The target is the 30S ribosomal protein S5 alanine N-acetyltransferase of Vibrio algivorus.

Target sequence: MGDSFELENANVRLIGSGDEKMMADFYNQNHQHLTPWDPVRGSEFYTIEGWKNRIKRLNDFHQMNTVFSFIIVDKQETKVLGTISFTNVSGFPIHACNLGYSLAETAQGKGIMTQALQVCIPWIFKHQNLHRIMAAYMPENRRSEKLLDNLGFEFEGIAKDYLLINGQWETHRLMSLINSAWRTEA

Starting binder sequence: GYKFNSNSLLDNMVDGLADLERLLRKIVNGEDVSEEEEEDIEDIIKFFLAQPTGLKTLKYIFKKVQ

Here is the predicted structure of the unmutated complex.
Amino acid sequence: MGDSFELENANVRLIGSGDEKMMADFYNQNHQHLTPWDPVRGSEFYTIEGWKNRIKRLNDFHQMNTVFSFIIVDKQETKVLGTISFTNVSGFPIHACNLGYSLAETAQGKGIMTQALQVCIPWIFKHQNLHRIMAAYMPENRRSEKLLDNLGFEFEGIAKDYLLINGQWETHRLMSLINSAWRTEA
Amino acid sequence: GYKFNSNSLLDNMVDGLADLERLLRKIVNGEDVSEEEEEDIEDIIKFFLAQPTGLKTLKYIFKKVQ
């Protein structure tokens, strides 16, 4: 099963060597827009060299099947429009992972993240034989709520003081998506 | 002990794996390892072992450094 997808106005693929500058550019250009929802990051996170080191580790995690980090790029492959991360990818007896994502401010309102997740979610369910994907978002993040609802995620509960965001412990809402086609491998 | 500098689990996994690899290579290469570095190794290993995928990660890195 392939891990690269062509959408109408973008491509979605795993991050790899050569993506360093575009990733640094993405976060530098979108820092203020993403900060309300993101952890505090060290200065190296915003540099090309920091992304070189980070991509090396992400590729290790890809080889281990424990993390899959996708990027959404424009058709010309000149800029990153967003990210999709599947983390804590676990087999028996859990068969689940966590979902995270980010979208460039200029890419909002165009259905890009919905289209990307509509190809990535079936991929991870099948590629890693998963039963469940979990997502968490801050209640104030109405874009995430609407996105997850549109993708068929269902509310499961409130995680009080779930993550430390910008120096404050933030409550999150928990949602999950169940893979009805999941099967025990034989 | 080892200090994780991010509130992001993924960031800490990235930094922890990089530092664990560096420290294990010192041992494999016969370099001296300080008491603080030994504590860092222990703390990073405990960090990964507390996660569902931690054993897989540790097996990968031990294999990689040999």
């Amino acid at each position: 099963m392939g891990d690269s997808f062509e959408l109408e106005n973008a491509n979605v693929r795993l991050i790899g060597s050569g993506d360093e500058k575009m990733m640094a550019d993405f976060y530098n250009q979108n820092h203020q827009h993403l900060t309300p929802w993101d952890p505090v990051r060290g200065s190296e996170f915003y540099t090309i060299e920091g992304w070189k080191n980070r991509i090396k580790r992400l590729n290790d995690f890809h080889q281990m099947n424990t993390v899959f980090s996708f990027i959404i790029v424009d058709k010309q492959e000149t800029k990153v429009l967003g990210t999709i991360s599947f983390t804590n990818v676990s087999g028996f007896p859990i068969h689940a992972c966590n979902l995270g994502y980010s979208l460039a401010e200029t890419a909002q309102g165009k259905g890009i993240m919905t289209q990307a997740l509509q190809v990535c979610i079936p991929w991870i369910f099948k590629h890693q034989n998963l039963h469940r994907i979990m997502a968490a978002y801050m209640p104030e993040n109405r874009r995430s709520e609407k996105l997850l609802d549109n993708l068929g995620f269902e509310f499961e509960g409130i995680a009080k003081d779930y993550l430390l965001i910008n120096g404050q412990w933030e409550t999150h809402r928990l949602m999950s998506l169940i893979n009805s086609a999941w099967r025990t491998e034989a | 002990g080892y200090k994780f500098n991010s509130n992001s689990l993924l960031d800490n996994m990235v930094d922890g794996l990089a530092d664990l690899e560096r420290l294990l290579r010192k041992i494999v290469n016969g370099e001296d390892v300080s008491e603080e570095e030994e504590e860092d190794i222990e703390d990073i290993i405990k960090f990964f072992l507390a996660q569902p995928t931690g054993l897989k990660t540790l097996k990968y890195i031990f294999k990689k450094v040999q």

All structures and binding changes described here are computed predictions, not measurements.

## Trial 1: Q51L

Mutant Q51L is predicted to preserve target binding relative to the starting design, which is the first template. The binder's loop residue Q51 only grazes target N88, and leucine finds no consistent partner. Binder P52 also loses contact with target I94, apparently at little cost. The change is not kept.

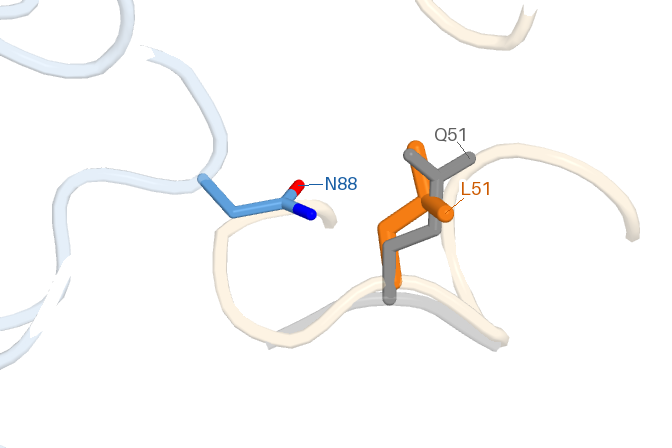
Q51L beside target N88, with the old side chain in gray, the new one in orange and target residues in blue. Each close-up shows one of several predicted models, with close polar atoms joined by dashes; some don't hold up in repeat predictions, and the text doesn't count them.

## Trial 2: T57V

T57V against the template is a tie in predicted binding. T57, in binder helix 3, rests against target M64. Valine, similar in shape but without the hydroxyl, keeps that contact and also reaches target F61. The added nonpolar contact brings no clear gain, and T57 stays.

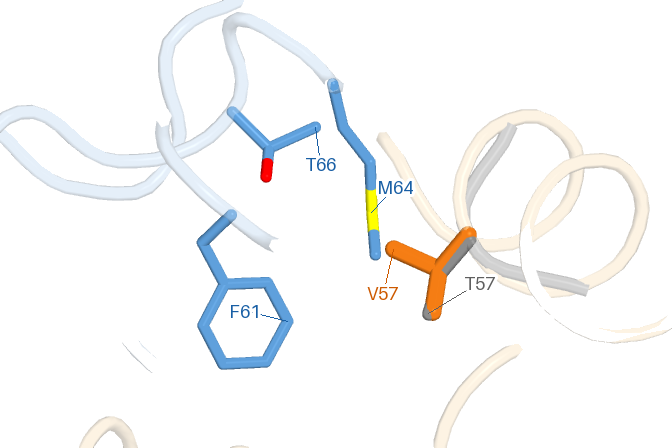
T57V with target F61, M64 and T66.

## Trial 3: L10A

In this binder, L10A sharply reduces predicted binding. L10, in binder helix 1, lies against target L58 and V67. The alanine variant cannot be placed reliably on the target, so its contacts are unknown. A methyl group is probably too short to fill this hydrophobic site. The template keeps L10.

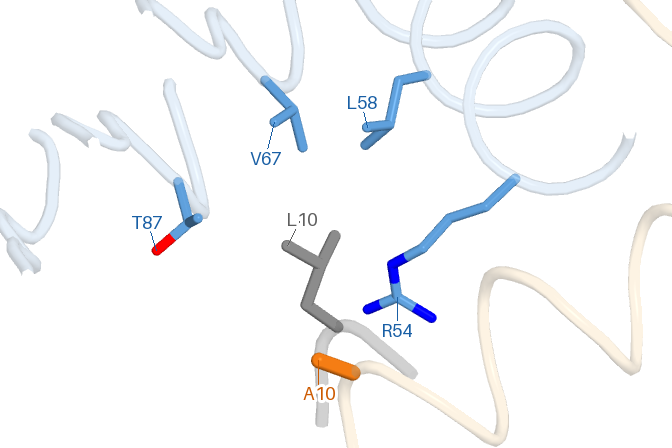
L10A with target R54, L58, V67 and T87.

## Trial 4: S8T

The S8T variant is predicted to bind about as well as the template. Serine and threonine both touch target P39 from this binder loop position. Elsewhere, binder L10 gains contact with target F61, while binder N7 and P52 lose target L164 and I94, respectively. These shifts yield no net benefit, and the change is dropped.

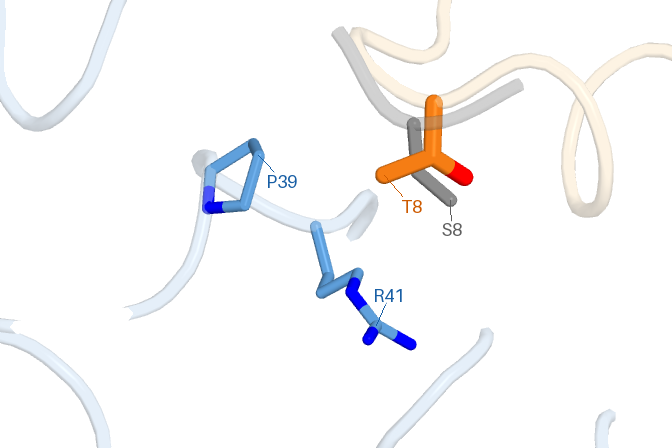
S8T with target P39 and R41.

## Trial 5: T53Q

Mutant T53Q leaves modelled binding essentially intact. T53, in binder helix 3, contacts target T66 and N88. The longer glutamine retains T66 and exchanges N88 for a hydrogen bond to the backbone of target V89, while binder P52 loses target I94. Either polar side chain appears acceptable here, and the template is unchanged.

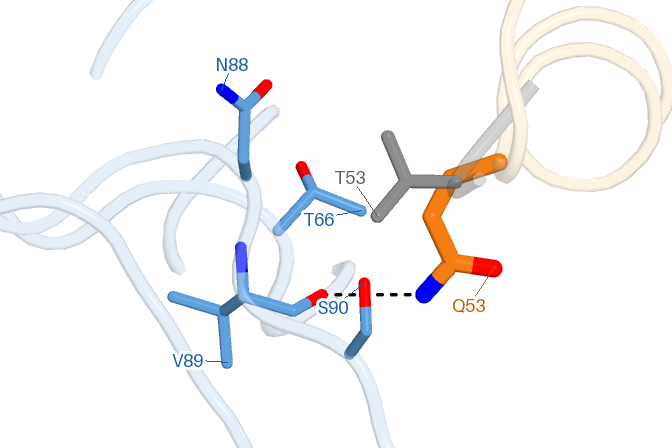
T53Q with target T66, N88, V89 and S90.

## Trial 6: Y60R

Between Y60R and the template, predicted binding strongly favors the template. Y60, in binder helix 3, lies against target D60 and M64 and hydrogen-bonds to target D60 and Q63. Arginine could in principle pair with the aspartate, yet the variant has no dependable binding position. The broad aromatic ring may matter more here than a complementary charge. Y60 is retained.

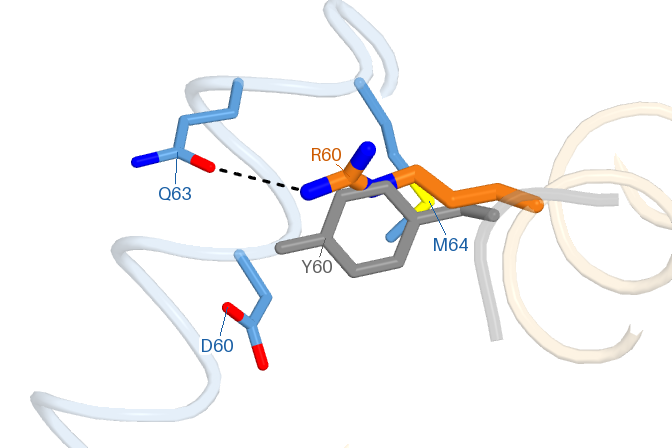
Y60R with target D60, Q63 and M64.

## Trial 7: T57Y and Y60N

Together, T57Y and Y60N lower the expected binding. Both helix 3 positions contact target M64 in the template, and the variant's placement is too uncertain to assign new contacts. Asparagine removes the ring at binder position 60, while tyrosine may crowd position 57. Their effects cannot be separated, and neither is kept.

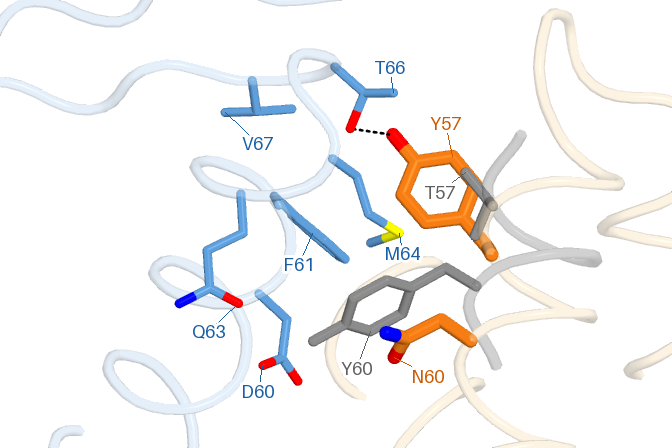
T57Y and Y60N with target D60, F61, Q63, M64, T66 and V67.

## Trial 8: D11E and L17F

The variant with D11E and L17F is predicted to bind worse. Both changes lie in binder helix 1. E11 keeps the salt bridges that D11 makes with target R41 and R54. L17 touches target F61, whereas F17 also spreads across target R57, D60 and M64, and binder N7 gains target P39. This broader contact does not explain the decline, which cannot be assigned to either change. The template stands.

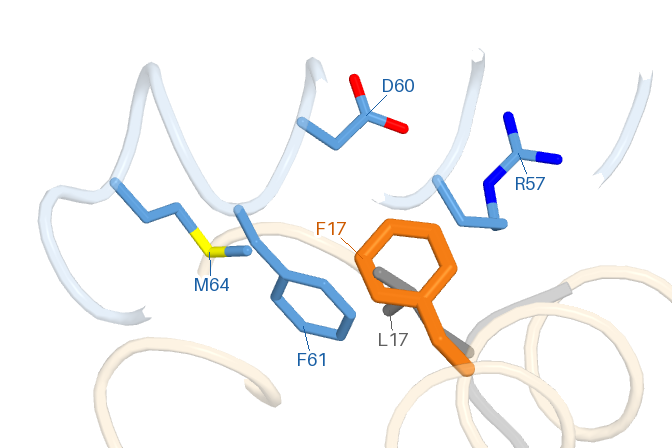
L17F with target R57, D60, F61 and M64.

## Trial 9: T53L and Y60K

The double mutant T53L and Y60K shows greatly diminished binding in the model. Leucine replaces the polar side chain beside target T66 and N88, and lysine replaces the ring against target D60 and M64. No reliable arrangement of the complex emerges. The result resembles that of Y60R, although T53L may also contribute. Both changes are discarded.

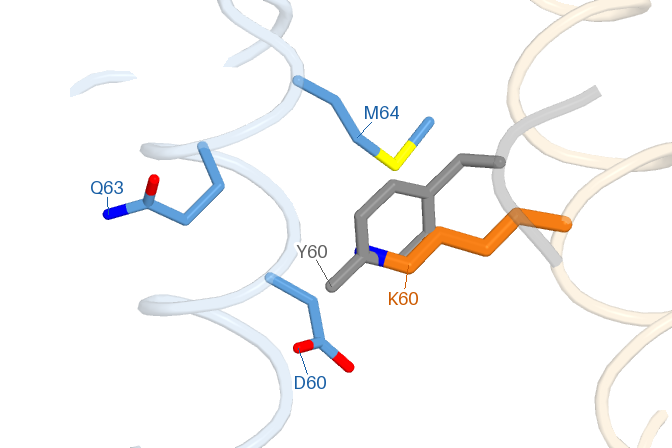
Y60K with target D60, Q63 and M64.

## Trial 10: M13V

M13V against the template gives the template a large advantage in predicted binding. M13, in binder helix 1, meets the ring of target F61. With valine, the binder's position on the target is unresolved. The shorter, β-branched side chain may fail to reach F61, and it is also less suited to a helix. M13 stays.

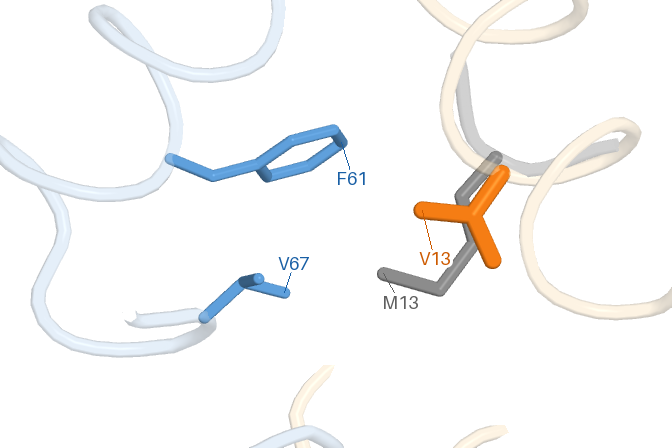
M13V with target F61 and V67.

## Trial 11: N7Q

In this binder, N7Q does not appreciably alter predicted binding. The binder's loop residue N7 touches target L164. Glutamine keeps that contact, reaches target P39 and V40, and hydrogen-bonds to the V40 backbone. Binder L10 and P52 meanwhile lose target L58 and I94, respectively, which may offset the gains. The change is not adopted.

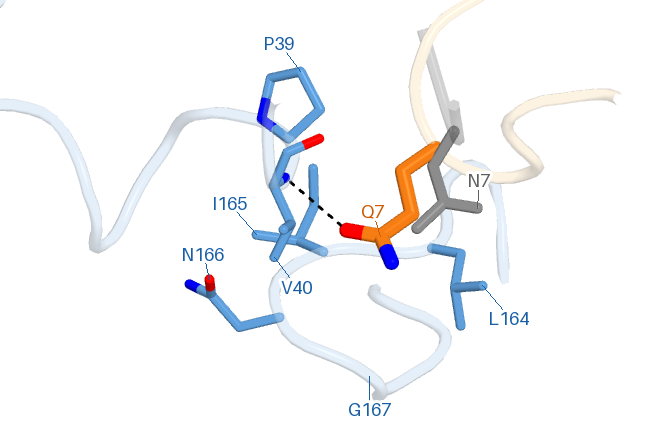
N7Q with target P39, V40 and L164 and neighboring residues.

## Trial 12: L10Q

The L10Q variant is expected to bind the target less well. Where leucine sits against target L58 and V67, glutamine only brushes target R54 and L58. Binder N7 also loses target L164. Together with L10A, this suggests that the site needs a side chain that is both nonpolar and long enough. L10 remains.

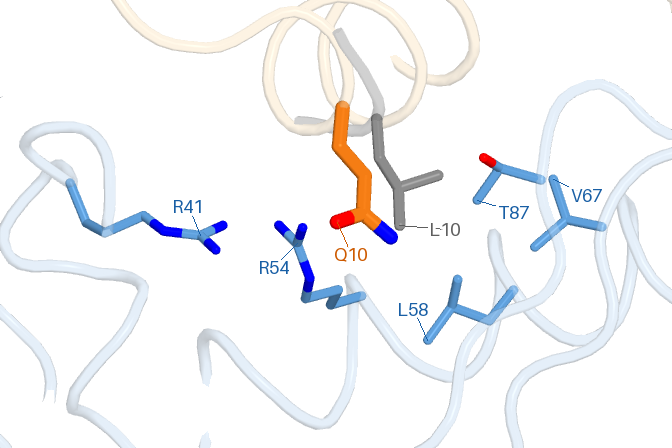
L10Q with target R41, R54, L58, V67 and T87.

## Trial 13: V14E

Mutant V14E has much weaker predicted binding. V14, in binder helix 1, nestles against target R54 and R57. Glutamate might seem a natural partner for arginines, but the variant settles into no trustworthy position. Valine probably covers the nonpolar stems of those side chains, where a carboxylate would be costly to bury. The change is rejected.

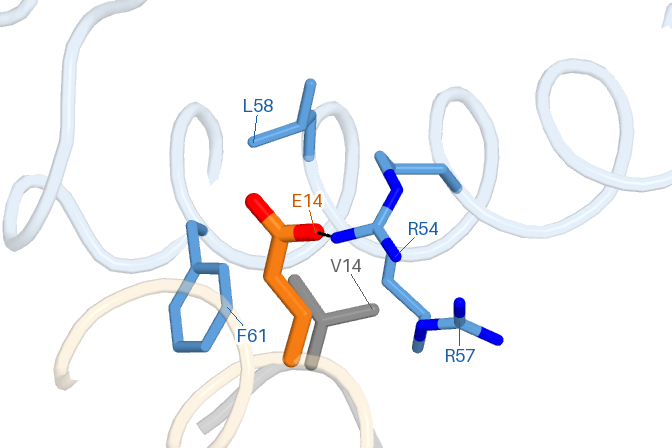
V14E with target R54, R57, L58 and F61.

## Trial 14: N7G

Compared with the template, N7G has the advantage in predicted binding. Glycine gives up the asparagine's contact with target L164 and only skims target P39 and V40, and binder S8 loosens its contact with P39. These losses do not explain the gain. Glycine may let the binder loop adopt a more comfortable backbone shape, a freedom that glutamine would not offer. The N7G variant becomes the template.

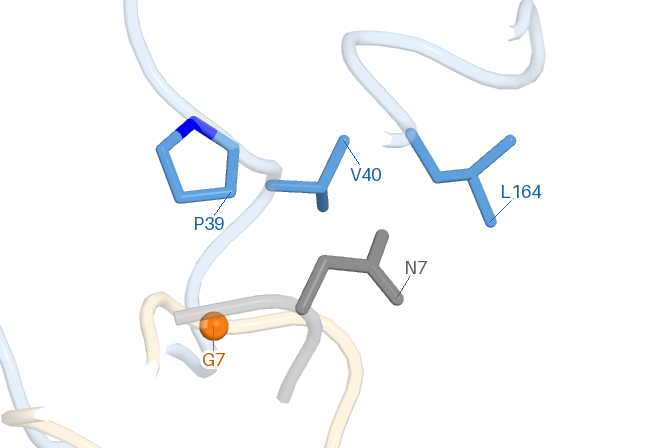
N7G with target P39, V40 and L164.

## Trial 15: S8F and L10S

In combination, S8F and L10S severely reduce modelled binding. In the template, binder S8 is only marginally in touch with target P39 and R41, while binder L10 contacts target L58 and V67. The variant's own contacts cannot be established. A small polar residue at position 10 fits the earlier losses with alanine and glutamine, but the bulky F8 may share responsibility. Neither change is carried forward.

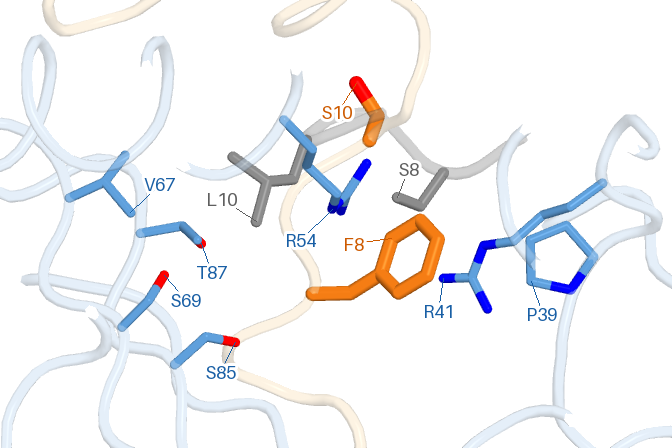
S8F and L10S laid onto the template's pose, with target P39, R41, R54, V67, S69, S85 and T87.

## Trial 16: M13F

The M13F variant is predicted to bind the target better. Phenylalanine keeps the methionine's contact with target F61 and extends to target T87 and N88. Given the result with valine, the site appears to reward a large hydrophobic side chain.

The nearby binder loop also shifts. Binder N5 takes over from S6 in hydrogen-bonding to the backbone of target V40, and S6 now lies against target L164, forming a backbone-to-backbone hydrogen bond with it. Binder L10 loses target L58, and binder D11 loses close packing with target R41. The gain may therefore arise partly beyond position 13. M13F joins N7G in the template.

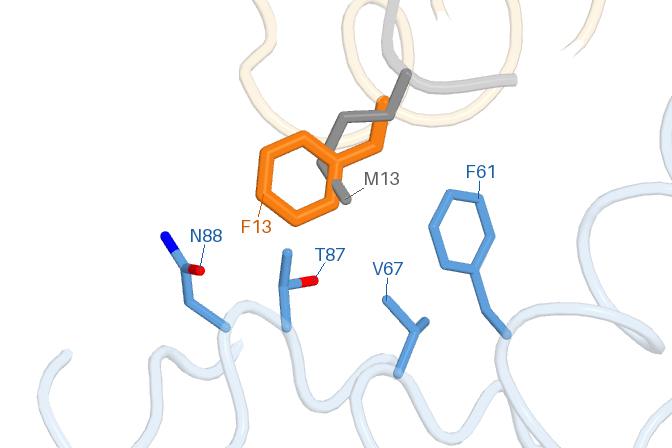
M13F with target F61, V67, T87 and N88.

## Trial 17: L10F and Q51Y

The double mutant L10F and Q51Y has markedly diminished predicted binding. Binder L10 contacts target V67, and F10 adds target R54, L58 and F61. Binder Q51 hydrogen-bonds to target N88 in this template, whereas Y51 has no lasting partner. Binder N5 and S6 lose their interactions with target V40 and L164, and binder D15 comes near the like-charged target E44. The larger ring at position 10 may displace the loop, but neither change is tested alone. Both are dropped.

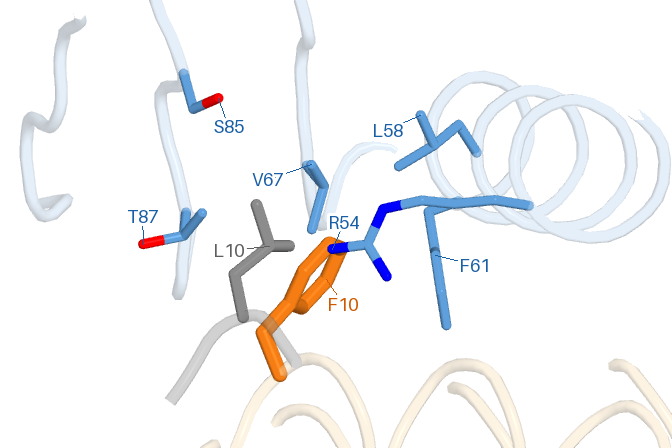
L10F with target R54, L58, F61, V67, S85 and T87.

## Trial 18: A18S and Y60W

Against the template, the variant with A18S and Y60W comes out ahead in predicted binding. A18, in binder helix 1, touches target R57, while serine only grazes target N53 and R57. W60 stays against target D60 and M64 without the tyrosine's hydrogen bonds to target D60 and Q63, suggesting that those bonds are dispensable when a large ring remains. Binder E21 also no longer sits close to the like-charged target D60. Either change could account for the gain, and both are kept.

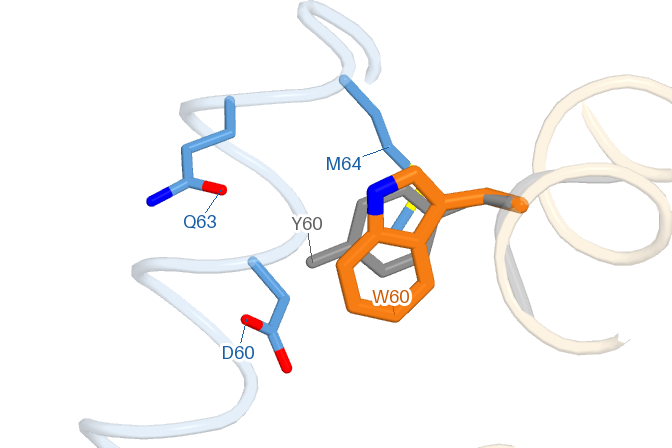
Y60W with target D60, Q63 and M64.

## Final design and target preferences

The best design carries N7G, M13F, A18S and Y60W. It is predicted to bind far better than the starting design, with a confidently modelled interface.

Final binder sequence: GYKFNSGSLLDNFVDGLSDLERLLRKIVNGEDVSEEEEEDIEDIIKFFLAQPTGLKTLKWIFKKVQ

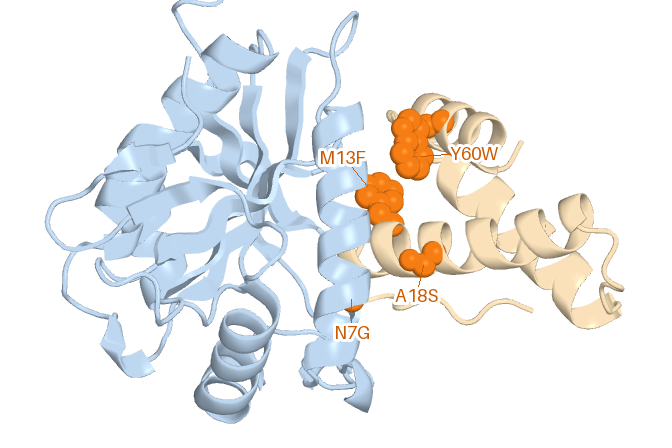
The final complex, with the target in pale blue, the binder in pale orange and the side chains that differ from the start as orange spheres.

The predictions favor a hydrophobic face on binder helix 1: leucine at position 10 against target V67 and T87, phenylalanine at 13 against target F61 and N88, and valine at 14 against target R54 and R57. Binder L17 extends this face over target R57 and F61. On helix 3, they favor an aromatic ring at position 60 against target D60 and M64, with tryptophan supported only in combination with A18S.

Salt bridges flank this core, linking binder D11 to target R41 and R54, binder E21 to target R57, and binder K64 to target D60, although their importance is not tested in isolation. Glycine is preferred at binder position 7, beside the hydrogen bonds from binder N5 and S6 to the backbone of target V40 and L164. Binder positions 8, 51, 53 and 57 tolerate the single changes tried on the starting design, without benefit.

The predictions argue against small or polar residues at binder position 10, a short branched one at 13, and charged replacements at 14 or 60, even beside an opposite target charge. Extra contact is not sufficient in itself, since the double mutants with phenylalanine at 10 or 17 touch more of the target at those positions yet are predicted to bind worse.